User: A loop tyrosine, next to an alanine and a glycine, marks this site on the integrase zinc-binding domain-containing protein from Cajanus cajan.

The target is: MTSIWNHLKEGTLPEDKDEARKMRMRSAKFVIIEDELFKRGVSTPLLKCLTASQAAYVIKEIHQGICDMHSGARSMATRVLRAGYYWPTLKSDCQSHIQKCKECQ

The starting minibinder is: DNPYLENLEINVRLARPNMKKGKEDPARESIKMILLTLEQMVKKRVKMDRKRAKKVLKKIEKVAENFDEKSVEKFRRLREKLLAQ

Predicted starting complex, target first:
Amino acid sequence: MTSIWNHLKEGTLPEDKDEARKMRMRSAKFVIIEDELFKRGVSTPLLKCLTASQAAYVIKEIHQGICDMHSGARSMATRVLRAGYYWPTLKSDCQSHIQKCKECQ
Amino acid sequence: DNPYLENLEINVRLARPNMKKGKEDPARESIKMILLTLEQMVKKRVKMDRKRAKKVLKKIEKVAENFDEKSVEKFRRLREKLLAQ
Repeated sequence: MTSIWNHLKEGTLPEDKDEARKMRMRSAKFVIIEDELFKRGVSTPLLKCLTASQAAYVIKEIHQGICDMHSGARSMATRVLRAGYYWPTLKSDCQSHIQKCKECQ
Repeated sequence: DNPYLENLEINVRLARPNMKKGKEDPARESIKMILLTLEQMVKKRVKMDRKRAKKVLKKIEKVAENFDEKSVEKFRRLREKLLAQ
């Protein structure tokens, strides 16, 4: 996420031509609003991009705060996205969290 | 199935427990997300079932009494614009 931030703020790109092209394509999916990074949705709300510590907190809150149904990692990842949050490892992090929760097993 | 309305419903649910527990930072984040989603709905003129939209707005109104004054004023302005569409 940091390289996308730098590209959107300052226009920086890798020197490698192929990596520069990939950076432009990835960055087109994102915007900065009031110094926060968001991922664009086509027909969905903007998603706030989270750091690792923020992601851990949101996973915990959604699992504990609104989920009476410990219905699995796929459902949890969908609820995190619907709450308006994103990070690259969202799906695997939700899966890992649910696997550690014996009540959801 | 309306992702904007679902987003609002989830964030209202997140805001209610944190406000009761006096956890200002988590509640503030849920309020910010609600307002951002409402802004997007107005700007993009998101089509939605009006009956469901009114129900969701009522849920937000019930928690809005715990918002700061600036957030309450912003919510009411956005609500008026959404209902006028």

How should I read the effect of each swap?

Model: Every structure and every effect on binding here is computed rather than measured. Each variant makes swaps in the incumbent, the best binder so far, and is compared with it.

User: What happens with P3L and L14K?

Model: The pair is predicted to be deleterious. Leu3 keeps proline's contact with target Thr44 but loses Arg82. Leu14 rests against target Ile62 and Ile66, whereas lysine hydrogen-bonds to Tyr85. That bond may not repay the lost nonpolar packing, though the swaps aren't separated. The start remains the incumbent.

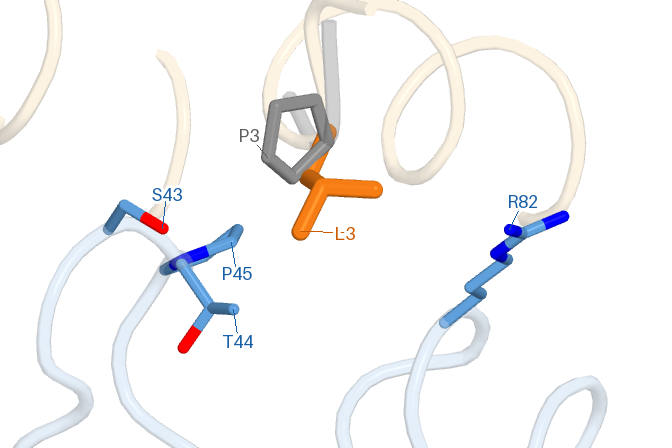
P3L near target Thr44 and Arg82, with the old side chain gray, the new one orange and target residues blue. Each close-up shows one of several predicted models, with close polar atoms joined by dashes; a bond that most other predictions lack is treated as absent in the text.

User: And Y4G with M33E?

Model: This variant is predicted to be strongly deleterious. In the incumbent, Tyr4 lies along target Ser43, Thr44 and Pro45 and hydrogen-bonds to the Thr44 backbone, while binder Met33 covers target Gly84 and Tyr85. The variant can't be placed reliably, plausibly because it removes a ring from one patch and brings charge to the other.

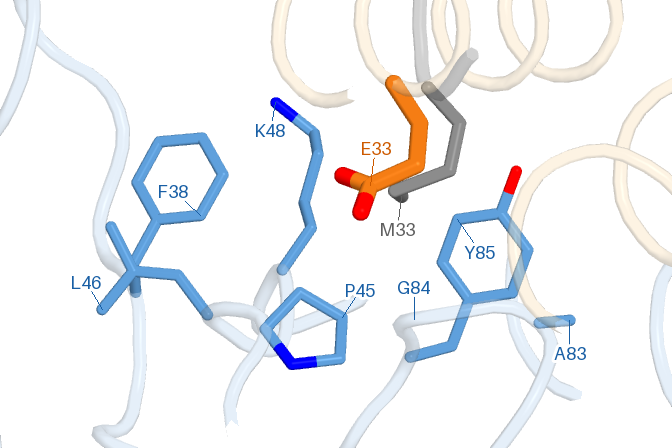
M33E with target Phe38, Gly84 and Tyr85.

User: How about E6F and L14M?

Model: Together they are predicted to be deleterious. Phe6 still touches target Arg82 but cannot form glutamate's salt bridge. Met14 meets target Glu61 instead of Ile62 and Ile66. Losing either the charge pairing or the hydrophobic fit could account for it.

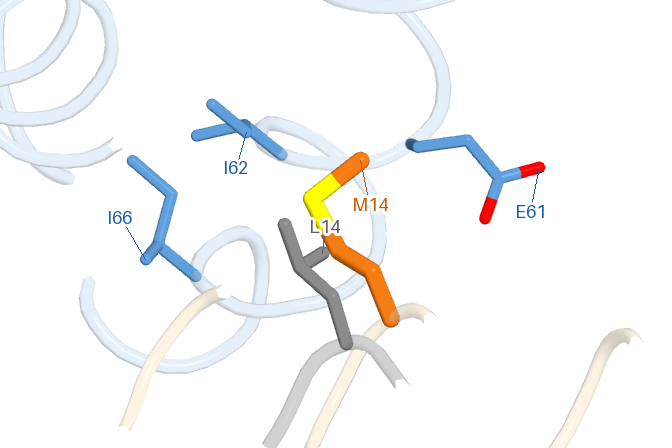
L14M beside target Glu61, Ile62 and Ile66.

User: What do E6W and N7W do?

Model: They are predicted to be strongly deleterious, with no dependable bound arrangement. Besides the acid that pairs with target Arg82, the binder gives up Asn7, which hydrogen-bonds to the backbone of target Arg82 and Ala83. Bulky indoles probably fit poorly where the chains approach so closely.

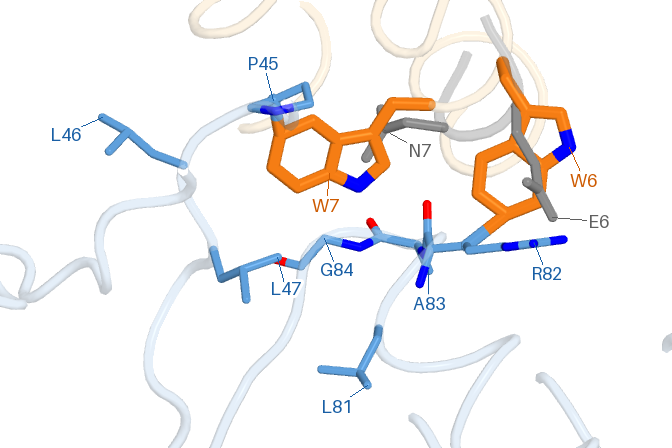
N7W and E6W near target Pro45, Arg82 and Ala83.

User: What about R13W with E29M?

Model: This pair is predicted to be beneficial and gives a new incumbent. Arg13 touches target Ile66 but sits near the similarly positive Arg79; tryptophan instead lies against target Gly65 and hydrogen-bonds to the Glu61 backbone. Met29 trades glutamate's salt bridge with target Lys48 for packing against Lys48, Gln54, Tyr57 and Tyr85. Binder Ile10 also gains target Ile62, and binder Asn11 gains target Tyr85. Relieved repulsion and broader packing may both contribute.

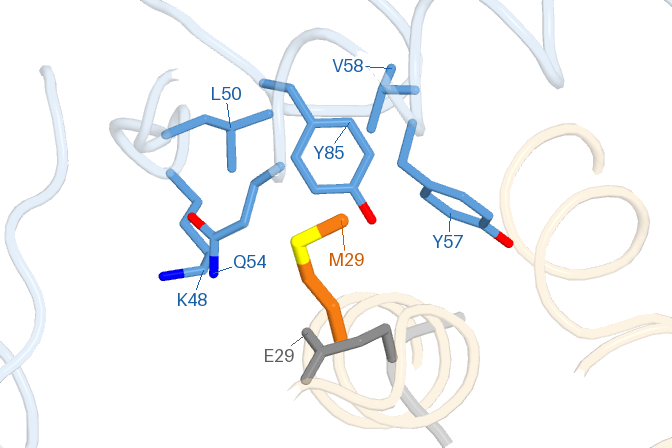
E29M among target Lys48, Gln54, Tyr57 and Tyr85.

User: On that background, what about I10L and R16K?

Model: The variant is predicted to be neutral, so the incumbent stays. Leu10 keeps target Arg82 and Ala83 but loses Ile62 and Arg79, and Lys16 lacks arginine's salt bridge to target Glu61. Gains elsewhere, including a hydrogen bond from binder Asn18 to target Tyr57, may compensate.

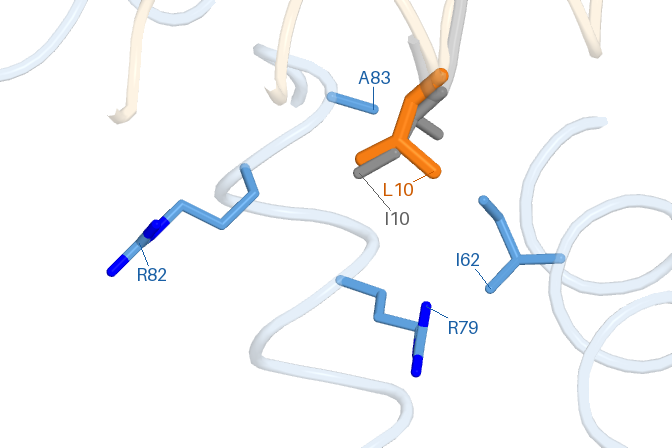
I10L with target Ile62, Arg79, Arg82 and Ala83.

User: How do N7S and L14D fare?

Model: They are predicted to be strongly deleterious. The shorter Ser7 bonds to the backbone of target Arg82 but no longer reaches Ala83 or Pro45. In this incumbent, Leu14 nestles against target Glu61 and Tyr85, and its backbone bonds to Tyr57. Aspartate makes no lasting contact, perhaps repelled by that glutamate.

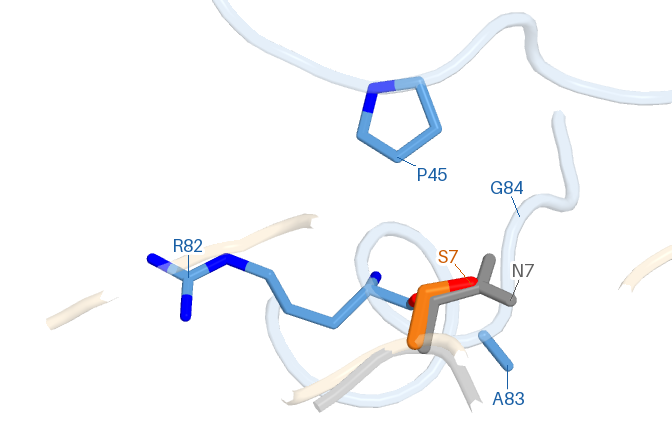
N7S near target Pro45, Arg82 and Ala83.

User: And L14A with A27S?

Model: That too is predicted to be strongly deleterious. Ala14 loses leucine's contacts, while binder Ile10 lets go of target Ile62 and binder Asn11 of target Tyr85. Ala27 only grazes target Tyr57 and serine holds nothing steadily, so the missing leucine seems the likelier cause.

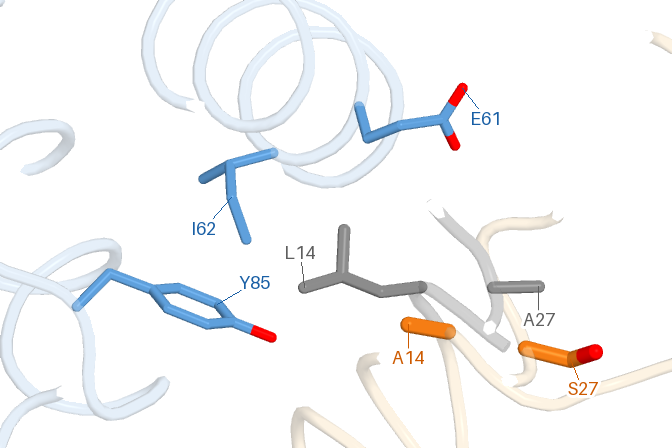
L14A and A27S with target Glu61, Ile62 and Tyr85.

User: What comes of N18P and M33F?

Model: The combination is predicted to be strongly deleterious. The contacts don't explain it: Phe33 retains target Gly84 and Tyr85 and adds Phe38, while Pro18 loses only a glancing touch on target Glu61. Proline lacks a backbone NH and might distort the binder's first helix.

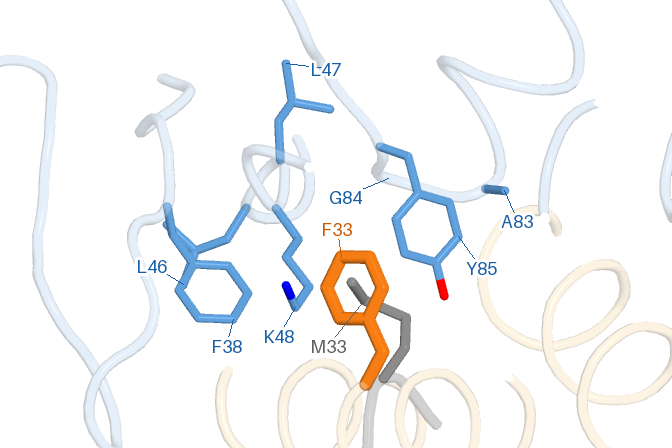
M33F beside target Phe38, Gly84 and Tyr85.

User: What about N7K with M29W?

Model: This is predicted to be deleterious. Trp29 keeps methionine's partners and adds target Val58, but Lys7 merely touches target Arg82 and Ala83 without bonding to their backbone. The binder also loses some packing at target Thr44, Pro45 and Phe38. These losses seem to outweigh anything the larger ring offers.

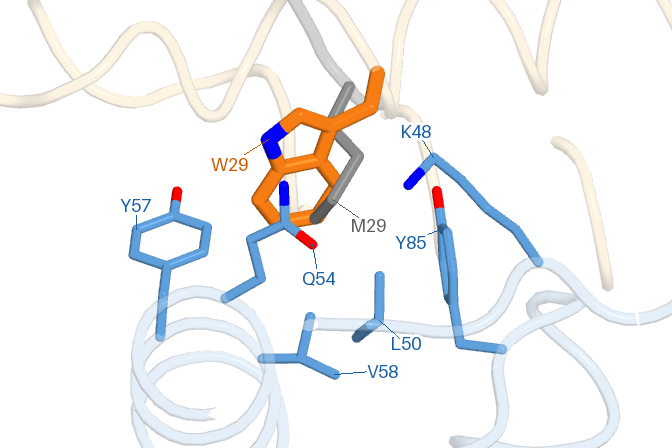
M29W among target Lys48, Tyr57, Val58 and Tyr85.

User: And N7I with M33E?

Model: The effect is predicted to be strongly deleterious, and no trustworthy complex emerges. Isoleucine's side chain cannot reproduce the hydrogen bonds of binder Asn7, and glutamate puts a charge where methionine covers target Gly84 and Tyr85. Either could be responsible.

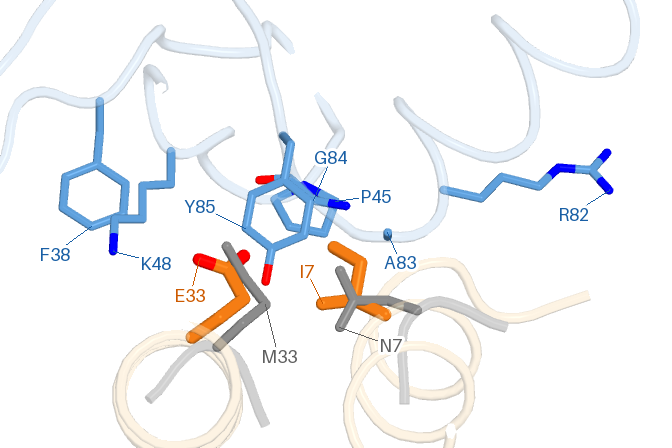
N7I and M33E near target Arg82, Ala83, Gly84 and Tyr85.

User: How does N7K do alongside W13R?

Model: That variant is predicted to be strongly deleterious. Lys7 bonds to the backbone of target Leu46 instead of Arg82 and Ala83. Arg13 gives up tryptophan's contacts and returns positive charge near target Arg79. It fares worse than the other N7K variant, which is consistent with repulsion, though they also differ at binder position 29.

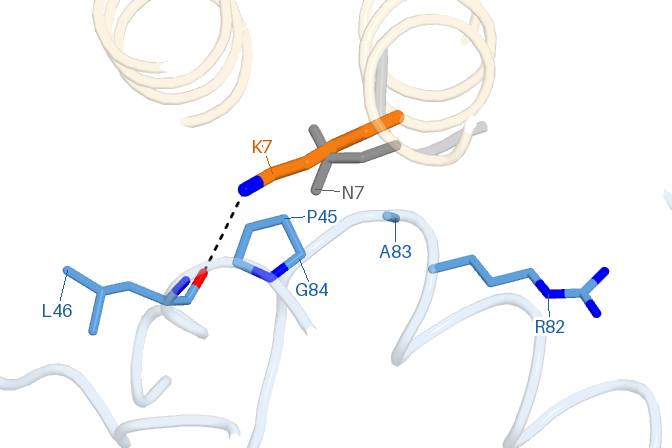
N7K with target Leu46, Arg82, Ala83 and Gly84.

User: What do N11Y and T37W do?

Model: They are predicted to be strongly deleterious, leaving the binder's placement uncertain. Binder Asn11 hydrogen-bonds to the target's Ala83 backbone and to Tyr85, while binder Thr37 just brushes target Pro45. Large rings at these positions may hold the surfaces apart.

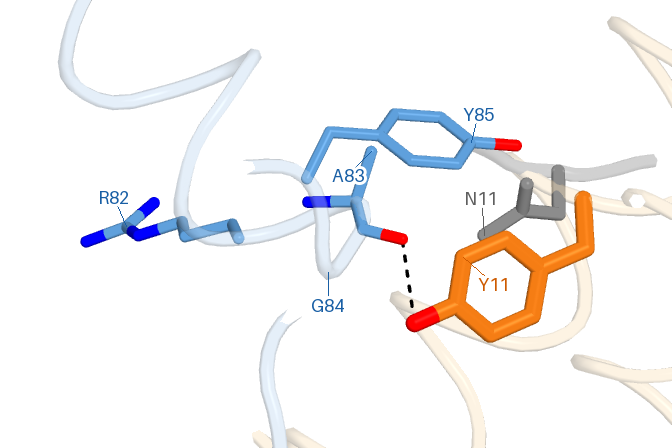
N11Y beside target Ala83, Gly84 and Tyr85.

User: How about M19I and M29Y?

Model: These swaps are predicted to be deleterious. Both binder methionines touch target Tyr57, and neither replacement does. Tyr29 keeps target Lys48 and Gln54 but also loses Tyr85. Flexible methionine may follow this aromatic surface more easily.

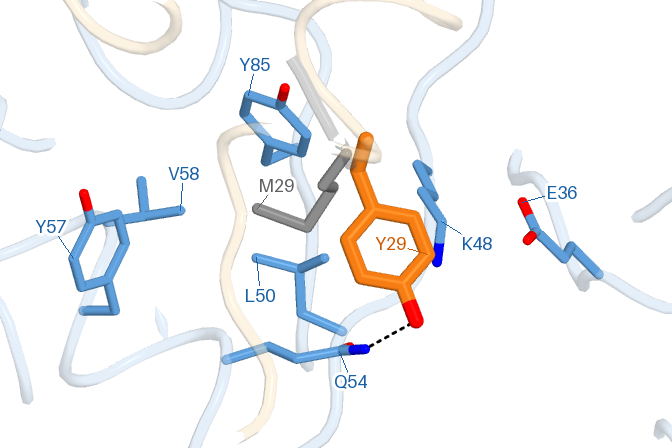
M29Y among target Lys48, Gln54, Tyr57 and Tyr85.

User: What happens with P17R and S30H?

Model: The pair is predicted to be beneficial, and both swaps join the incumbent. Pro17 has no stable partner, whereas arginine forms a salt bridge with target Glu61 and a hydrogen bond to Gln64. Ser30 hardly reaches target Tyr85; histidine packs against and hydrogen-bonds to both Tyr57 and Tyr85. Binder Asn18 also engages target Tyr57, although binder Ile10 and Trp13 lose some contacts. Longer polar side chains appear to reach available partners, and removing proline may steady the helix, but neither swap is isolated.

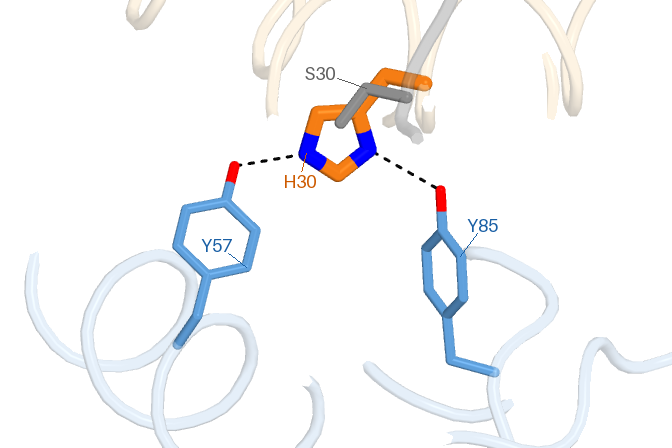
S30H with target Tyr57 and Tyr85.

User: From there, what about Y4F and N11V?

Model: They are predicted to be deleterious. Phe4 still lies against target Thr44 and Pro45 but, lacking the hydroxyl, loses the bond to the Thr44 backbone. Val11 touches target Ala83 without asparagine's bonds to Ala83 and Tyr85. Binder Met29 and His30 also loosen their hold on target Tyr57. Packing alone seems a poor substitute for these polar groups.

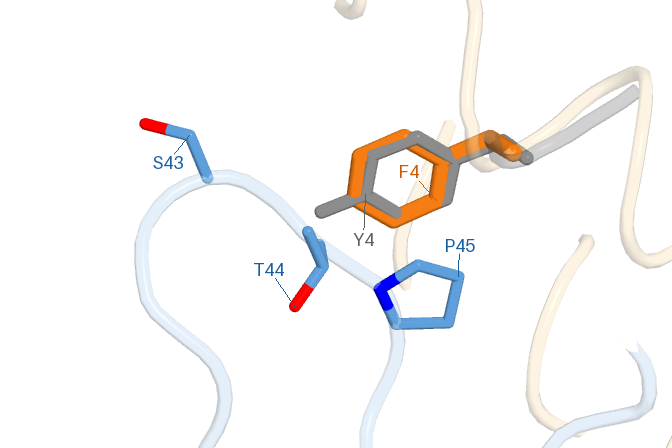
Y4F beside target Ser43, Thr44 and Pro45.

User: And V72L with E80A?

Model: This variant is predicted to be neutral and isn't carried forward. Both positions lie in the binder's fourth helix, without persistent target contact before or after. Binder Arg17 loses its bond to target Gln64, at no evident cost.

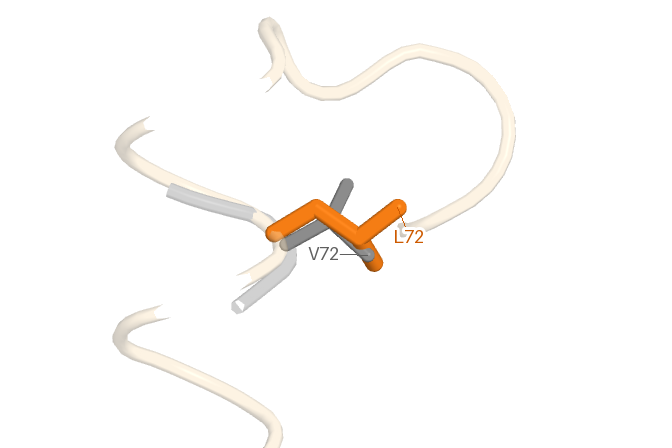
V72L, with no target residue near enough to be drawn.

User: What about E6R and N11R?

Model: Together they are predicted to be strongly deleterious, with no credible docked structure. Arg6 turns the acidic partner of target Arg82 into a like charge, and Arg11 is probably too long for asparagine's place by target Ala83 and Tyr85.

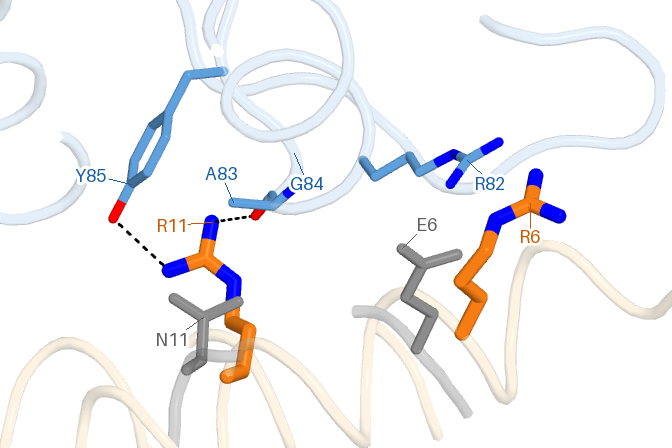
N11R and E6R near target Arg82, Ala83 and Tyr85.

User: Which design is best overall?

Model: The incumbent carrying R13W, P17R, E29M and S30H. It is predicted to bind far better than the start, and its interface is modelled with confidence.

Its sequence is: DNPYLENLEINVWLARRNMKKGKEDPARMHIKMILLTLEQMVKKRVKMDRKRAKKVLKKIEKVAENFDEKSVEKFRRLREKLLAQ

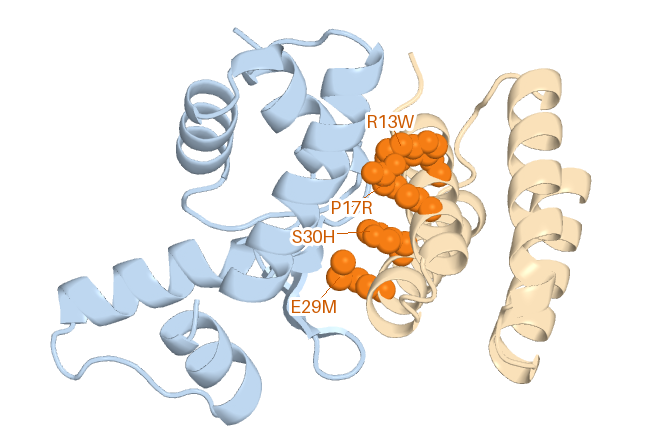
The whole final complex, with the target pale blue, the binder pale orange and side chains that differ from the start as orange spheres.

User: So what does this target want from a binder?

Model: On the binder's first helix, the predictions favor compact amides, Asn7 and Asn11, that hydrogen-bond to the target backbone around Arg82 and Ala83. Nearby they favor Tyr4, with its hydroxyl, at target Thr44, and acidic Glu6 opposite target Arg82. Further along they prefer uncharged Trp13 against target Gly65, leucine's nonpolar bulk at position 14, and positive Arg17 facing target Glu61.

On the second helix, they favor flexible Met29 and hydrogen-bonding His30 against target Tyr57 and Tyr85, with binder Met33 over target Gly84 and Tyr85.

Because the swaps come in pairs, each single-position preference is an inference. The predictions argue against replacing Asn7 or Asn11, shrinking or charging position 14, putting an acid at 33 or proline at 18, and bringing positive charge near target Arg79 or Arg82. They favor added packing that leaves the hydrogen bonds to the backbone of target Arg82 and Ala83 intact.